The target was outer membrane protein P6, a bacterial protein.

Target sequence (residues cited without a prefix): MSERYGPTLAVQPSRPSAYILYFETGGNVLTAESTVALKALRTEIAERPASEVLVIGHTDRVGSVDGNDKLSLKRAELIRGVLIESGVDAGKLETIGRGERDPLVPTADEVDEPRNRRVEINVR

Starting antibody Fv (heavy chain H: and light chain L:, each numbered sequentially): VH: EVQLVESGGGLVQPGGSLRLSCAASGFDLEYRSIHWVRQAPGKGLEWVASILPLLDFTSYADSVKGRFTISADTSKNTAYLQMNSLRAEDTAVYYCARLGEYDPDEEDSYGYLAYWGQGTLVTVSS VL: DIQMTQSPSSLSASVGDRVTITCRASQSISNYLAWYQQKPGKAPKLLIYSTSTLQSGVPSRFSGSRSGTDFTLTISSLQPEDFATYYCQQSYSYRFTFGQGTKVEIK

A model of the two together, with the target as the first chain:
Amino acid sequence: MSERYGPTLAVQPSRPSAYILYFETGGNVLTAESTVALKALRTEIAERPASEVLVIGHTDRVGSVDGNDKLSLKRAELIRGVLIESGVDAGKLETIGRGERDPLVPTADEVDEPRNRRVEINVR
Amino acid sequence: EVQLVESGGGLVQPGGSLRLSCAASGFDLEYRSIHWVRQAPGKGLEWVASILPLLDFTSYADSVKGRFTISADTSKNTAYLQMNSLRAEDTAVYYCARLGEYDPDEEDSYGYLAYWGQGTLVTVSS
Amino acid sequence: DIQMTQSPSSLSASVGDRVTITCRASQSISNYLAWYQQKPGKAPKLLIYSTSTLQSGVPSRFSGSRSGTDFTLTISSLQPEDFATYYCQQSYSYRFTFGQGTKVEIK
């Protein structure tokens, strides 16, 4: 059975895009894979001039809730800064911090989990 | 302490070439953009080019596009401006500069040039 | 590119005077505007960023404000060391542009 739709398959809506950036242990330095992802993101933003970009910081569950709220926002703002310095209009970017509330890998409290120390970026 | 030191200026004939250097210290050049700004004698400031090495992102003013190339060697923490096909109107003091720190508590706190070198003079005599 | 039109081109004032320099952007730039001071033979020095935020070490007699696309640098009581040329600069676009400058001369 064909999944094709007649004329509507000729013009499909753009898919929302998502990127996940990870940090090296012990700092706010991006991993090499994250640098590649960030280059791809920059290219997509340039190709989609009407796009809006949401940058969401996250932490693992080590430390206080209030401390992680601030750290997650700091991570989001770091990525915003790199994008701005690369020429992305500031008006396209929104940042929020989610602290430890939205783990990628669920853990018990106070568990060190590198995969949760991340920034998610949604292009919409 | 953030410091920027330009070098490589001098006297050159029209159609010639020069390479300027901007040696950076006190920060990791890979994560920060370097901007070249020039000032012709008795004139105002003109932004020329920028590079963000992390993303290989470069930008140029229309007045230099196709003739100038900005680059960086992150292992030396140094940015370069290769100037080709030089013209008399390229005569200027060339500054390298870096943006100030982004403050997440203060909207619109980026895009300002907080750190400047002392400049290097390029003279293109016709 | 976003044009920054600065006025006046020059002015003369006495020590103690209130000095006002204006800069108009050719389009909305939100608060992405900086002011620089440059003395002869020196690199520019950042005074104000984000329209009104003073850089560390800048005297409080300097202030910045905005009305729409019109931006103002004010020196509330001019001092002898304020003899210089002043530039505005927008950073709303990644292609930064400067105003043409205002030379302030002390009478």

All structures and binding changes here were computed rather than measured, and reflect how favorably each variant's interface was predicted.

The first mutant, H:S33H + H:F57E, ranked far lower than the starting design and yielded no reliable binding pose. H:Ser33 in CDR-H1 had hydrogen-bonded to Glu85 through both backbone and side chain, while H:Phe57 in CDR-H2 had rested against Arg42, Ser86 and Gly87. Histidine may have crowded the glutamate, or a carboxylate may have been a poor substitute for the aromatic ring, despite the nearby arginine. The two effects could not be separated.

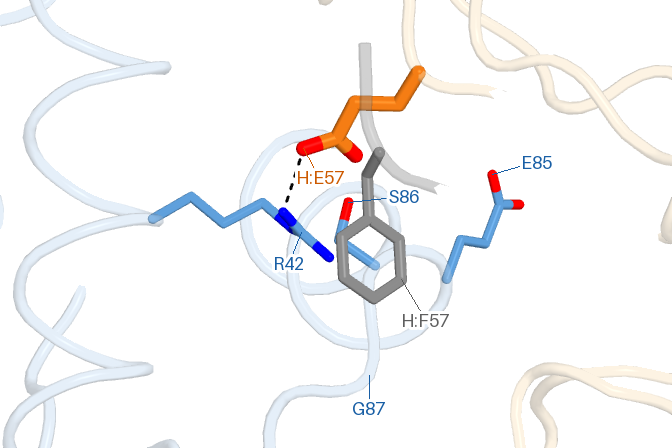
The H:F57E change beside Arg42, Glu85, Ser86 and Gly87, with the old side chain in gray, the new one in orange and target residues in blue. In every panel, a dashed line is a polar contact in that particular model; a bond that most other predictions lack is treated as absent in the text.

H:L52V + L:Y94F outperformed the starting design in silico and became the incumbent. In CDR-H2, H:Leu52 had reached Val82, Glu85 and Ser86, whereas the shorter valine met only Ser86. In CDR-L3, L:Phe94 gave up the tyrosine's contact with Gly87 and merely grazed Arg42 and Ser86. The pose shifted, bringing H:Tyr31 against Val82, H:Arg32 against Glu85 and H:Tyr102 against Ile84, while some contacts with Thr35, Glu77 and Glu85 lapsed. Since both changed residues lost packing, the benefit probably came from this reseating.

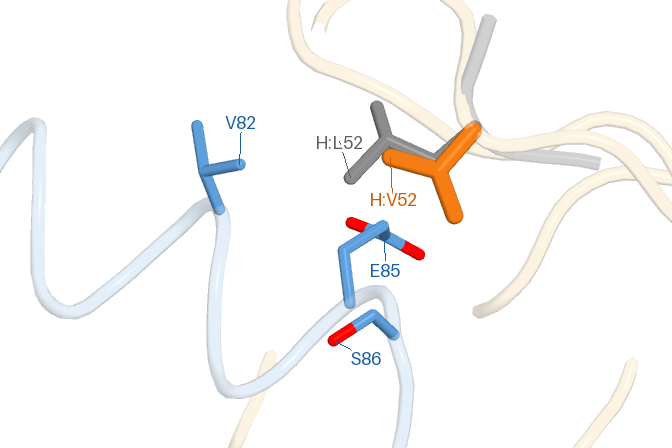
The H:L52V change, shown with Val82, Glu85 and Ser86.

With H:L54V + H:E107S, predicted affinity was higher again, and both changes were carried forward. H:Val54 kept the leucine's hydrophobic contacts with Leu38 and Val82 and added Thr35. Position H:107 in CDR-H3 stayed peripheral, trading a glancing contact with Asp89 for one with Ala90. Elsewhere, H:Tyr31 settled against Leu30 and hydrogen-bonded to its backbone, and H:Leu55 reached Arg42. A more compact residue may have let the loops sit closer, and removing an acid near Asp89 may have eased repulsion.

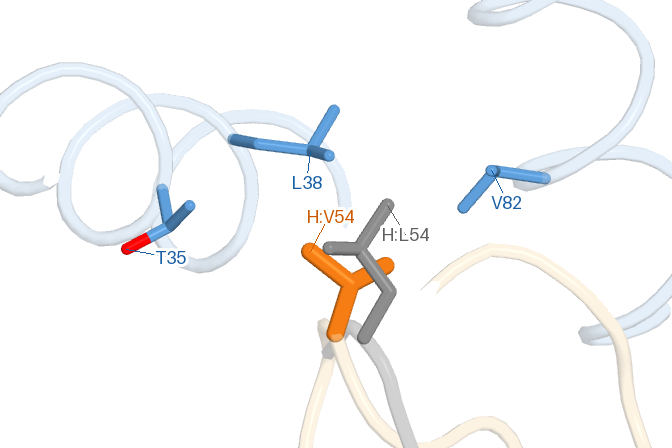
The H:L54V change, shown with Thr35, Leu38 and Val82.

H:L55D + H:P104F underperformed the incumbent in silico by a wide margin. H:Leu55 had lain across Leu38, Arg42 and Val82. The aspartate formed a salt bridge with Arg42 and a backbone hydrogen bond with Lys39, but left Val82. H:Phe104 met Arg80, where the proline had made no lasting contact. As the pose moved, H:Val54 lost Thr35 and Leu38, and H:Tyr31 lost its packing against Leu30. The new interactions apparently could not repay the disturbed hydrophobic contacts.

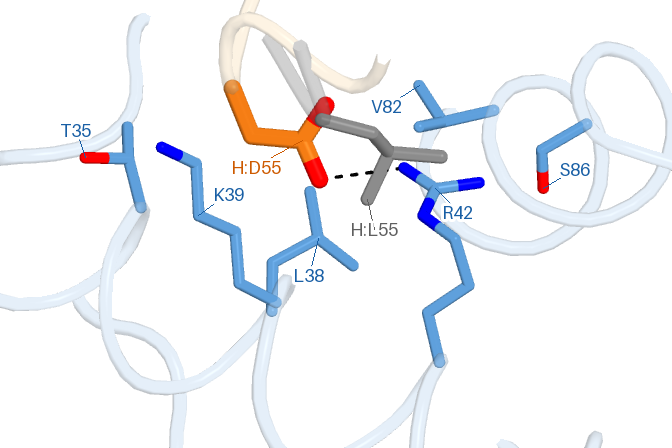
The H:L55D change amid Thr35, Leu38, Lys39, Arg42, Val82 and Ser86.

Predicted affinity was lower for H:L99H. This CDR-H3 position lay against Glu85 both before and after the change. H:Tyr102 left Arg80, met Gly81 and gained a hydrogen bond to Glu85, which H:Val52 also reached. These contacts did not explain the decline, though partly burying a polar ring in place of leucine may have carried a cost.

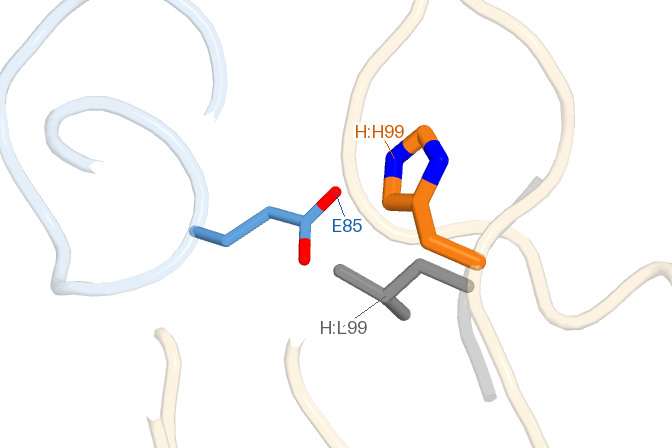
The H:L99H change next to Glu85.

The mutant H:L55N + L:F94L ranked far below the incumbent, and its placement on the target was uncertain. H:Leu55 had covered Leu38, Arg42 and Val82, and L:Phe94 had come to rest on Ser86 and Gly87. Asparagine is close to leucine in size but polar, so it plausibly suited the nonpolar patch poorly. The light-chain change could not be judged separately from this pair.

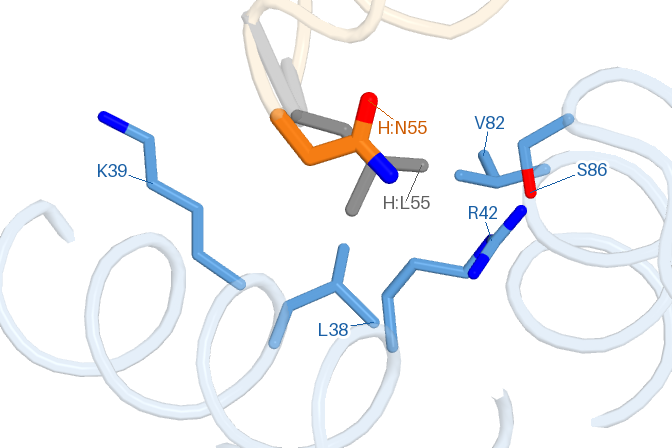
The H:L55N change, overlaid on the incumbent's pose, with Leu38, Lys39, Arg42, Val82 and Ser86.

H:S33G + H:Y102E ranked lower than the incumbent. Glycine preserved the backbone hydrogen bond to Glu85 but gave up the serine's side-chain bond and packing. In CDR-H3, H:Tyr102 had spread over Arg80, Ile84 and Ala90, whereas the glutamate only brushed Glu77, Arg80 and Gly81. Gains elsewhere, including a salt bridge from H:Asp56 to Lys39, did not compensate. Either the missing hydroxyl or the missing ring could have been responsible.

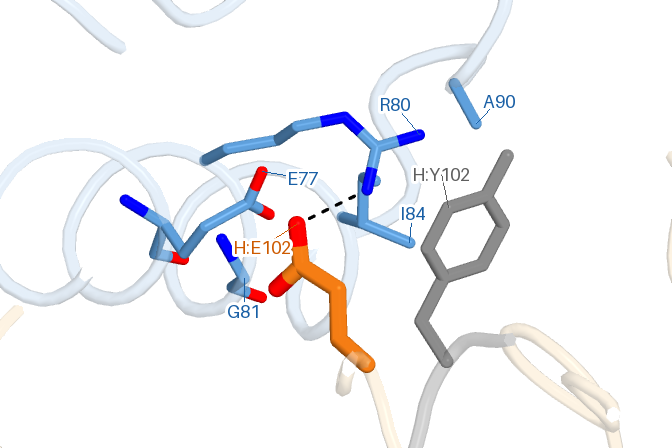
The H:Y102E change, shown with Glu77, Arg80, Gly81, Ile84 and Ala90.

H:L55F alone left predicted affinity far lower, with no dependable pose. Phenylalanine retained hydrophobic character, so a nonpolar side chain was evidently not enough. Together with the aspartate and asparagine mutants, this suggested that the space among Leu38, Arg42 and Val82 selected for leucine's branched shape as well as its chemistry.

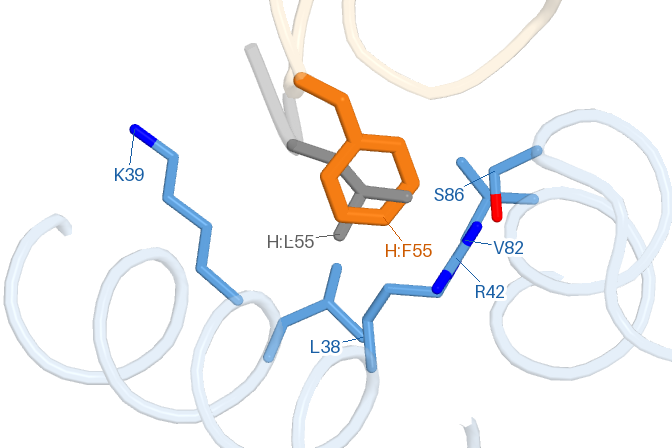
The H:L55F change among Leu38, Lys39, Arg42, Val82 and Ser86.

The pair H:S33D + L:Y32H heavily underperformed in silico and could not be placed with confidence. L:Tyr32 in CDR-L1 had only skimmed Asp89, while H:Ser33 had been closely engaged with Glu85. Putting one carboxylate against another therefore seemed the likelier cause, although the changes were not tested apart.

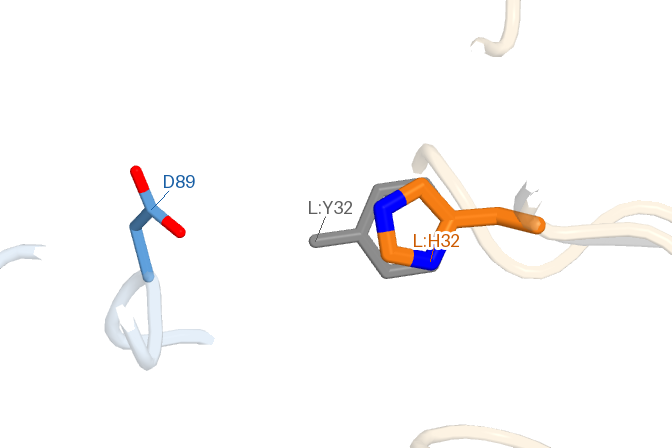
The L:Y32H change near Asp89, superimposed on the incumbent's pose.

H:S33R also ranked far lower, and no trustworthy pose emerged. Arginine offered a charge complementary to Glu85, but it is much longer than serine, which had sat near enough to bond through its backbone. The results at this position were consistent with a tight space suited to a small, neutral hydrogen-bond donor.

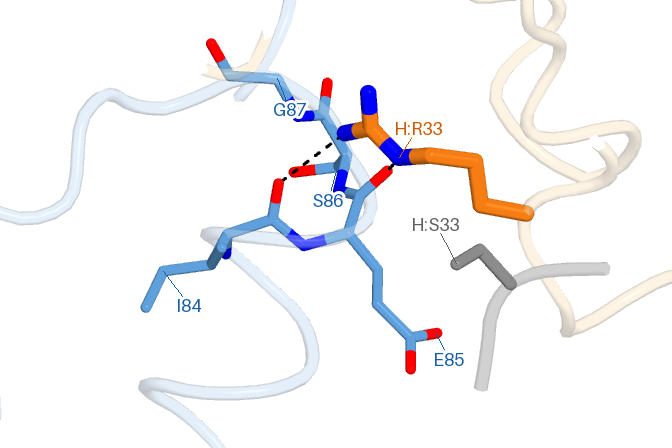
The H:S33R change, shown with Ile84, Glu85, Ser86 and Gly87.

For H:Y31H, predicted affinity was much lower and the binding mode was unresolved. In CDR-H1, H:Tyr31 had nestled against Leu30, Leu78 and Val82 while hydrogen-bonding to the Leu30 backbone. The shorter, more polar histidine probably could not both cover this hydrophobic surface and reach the backbone partner.

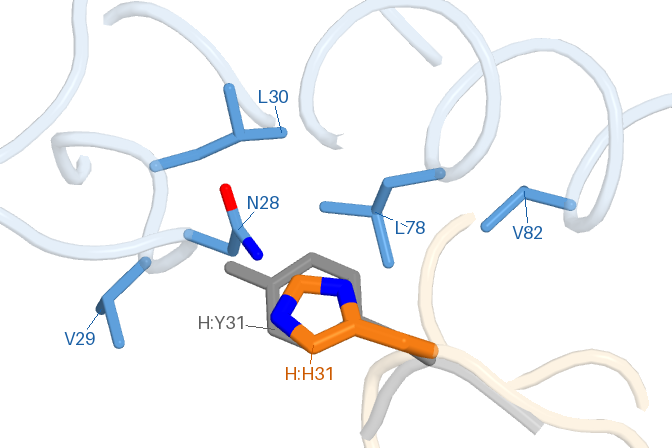
The H:Y31H change, laid over the incumbent's pose, with Asn28, Val29, Leu30, Leu78 and Val82.

H:D103K outperformed the incumbent in silico and replaced it. Neither the aspartate nor the lysine at this CDR-H3 position touched the target consistently, so any effect was presumably indirect. H:Tyr102 gained contact with Gly81, H:Tyr110 with Ala90 and L:Phe94 with Glu85. The charge reversal may have adjusted the loop's conformation or better complemented a surface bearing Glu77, Glu85 and Asp89.

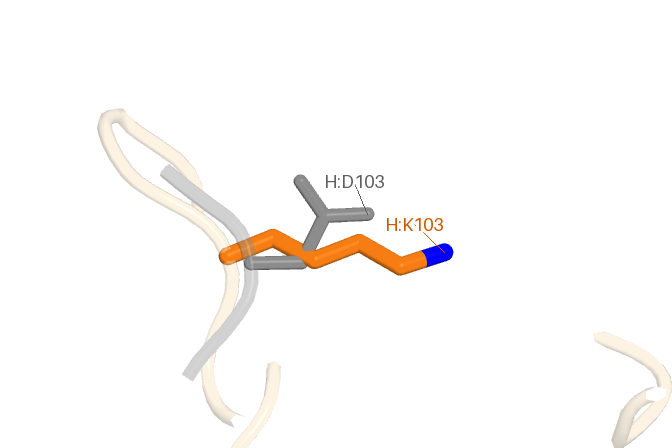
The H:D103K change, with no target residue near enough to be drawn.

H:L55H + H:S107D ranked far beneath the new incumbent and lacked a credible pose. H:Leu55 had by then spanned Leu38, Lys39, Arg42 and Val82, while H:Ser107 had scarcely reached Ala90. Histidine brought both polarity and a flat ring, features of the earlier replacements at H:55, which made it the stronger suspect. Returning an acid to H:107 may also have contributed.

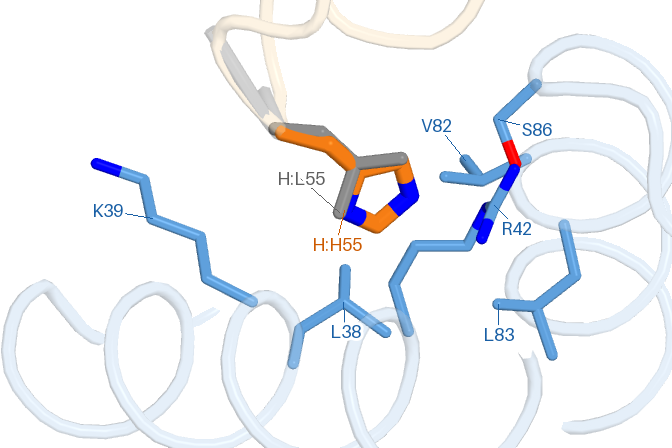
The H:L55H change, set onto the incumbent's pose, with Leu38, Lys39, Arg42, Val82, Leu83 and Ser86.

With H:Y110I + L:F94L, predicted affinity was higher, and the mutant became the incumbent. In CDR-H3, H:Ile110 kept the tyrosine's hydrophobic contact with Ile84 and released Ala90. L:Leu94 lay against Ser86 and Gly87, where the phenylalanine had most recently met Glu85. Smaller aliphatic residues may have fitted this end of the helix better, though neither change could be credited alone. The tolerance of L:Leu94 here pointed to H:L55N as the main liability in their earlier pairing.

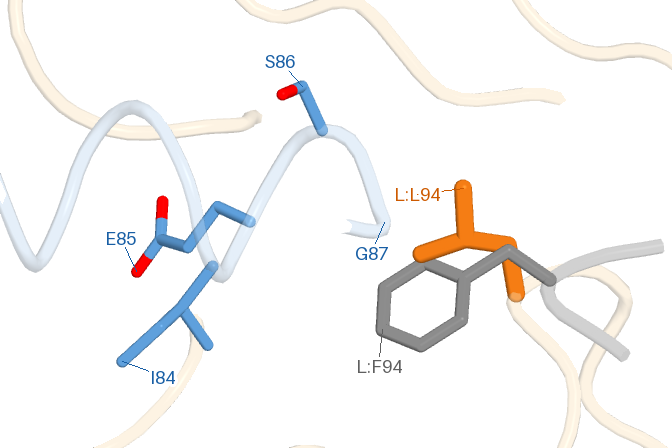
The L:F94L change, shown with Ile84, Glu85, Ser86 and Gly87.

That mutant was the best design overall. It carried H:L52V + H:L54V + H:D103K + H:E107S + H:Y110I + L:Y94L, ranked far higher than the start, and had a confidently predicted interface.

Final sequence: VH: EVQLVESGGGLVQPGGSLRLSCAASGFDLEYRSIHWVRQAPGKGLEWVASIVPVLDFTSYADSVKGRFTISADTSKNTAYLQMNSLRAEDTAVYYCARLGEYKPDESDSIGYLAYWGQGTLVTVSS VL: DIQMTQSPSSLSASVGDRVTITCRASQSISNYLAWYQQKPGKAPKLLIYSTSTLQSGVPSRFSGSRSGTDFTLTISSLQPEDFATYYCQQSYSLRFTFGQGTKVEIK

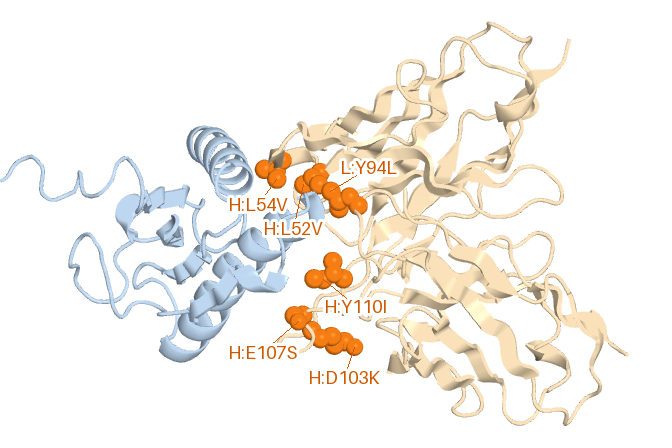
The whole final complex, with the target in pale blue, the binder in pale orange and side chains that differ from the start as orange spheres.

The predictions favored a binder that surrounded Glu85 and covered the neighboring hydrophobic surface. Glu85 took a salt bridge from H:Arg32, hydrogen bonds from the small H:Ser33 and from H:Tyr102, and packing from H:Val52 and H:Leu99. The patch around Val82 was best served by tyrosine at H:31, which also bonded to the Leu30 backbone, and by branched aliphatic residues at H:54 and H:55 against Leu38. H:Phe57 supplied a ring against Arg42 and Ser86, and the favored design placed the compact, nonpolar H:Ile110 on Ile84 and L:Leu94 on Ser86 and Gly87. The predictions argued against bulk or charge at H:33, polar or aromatic residues at H:55, histidine at H:31 or H:99, and probably acids at H:102, H:103 and H:107. Mutants that gained a salt bridge while losing close packing ranked lower.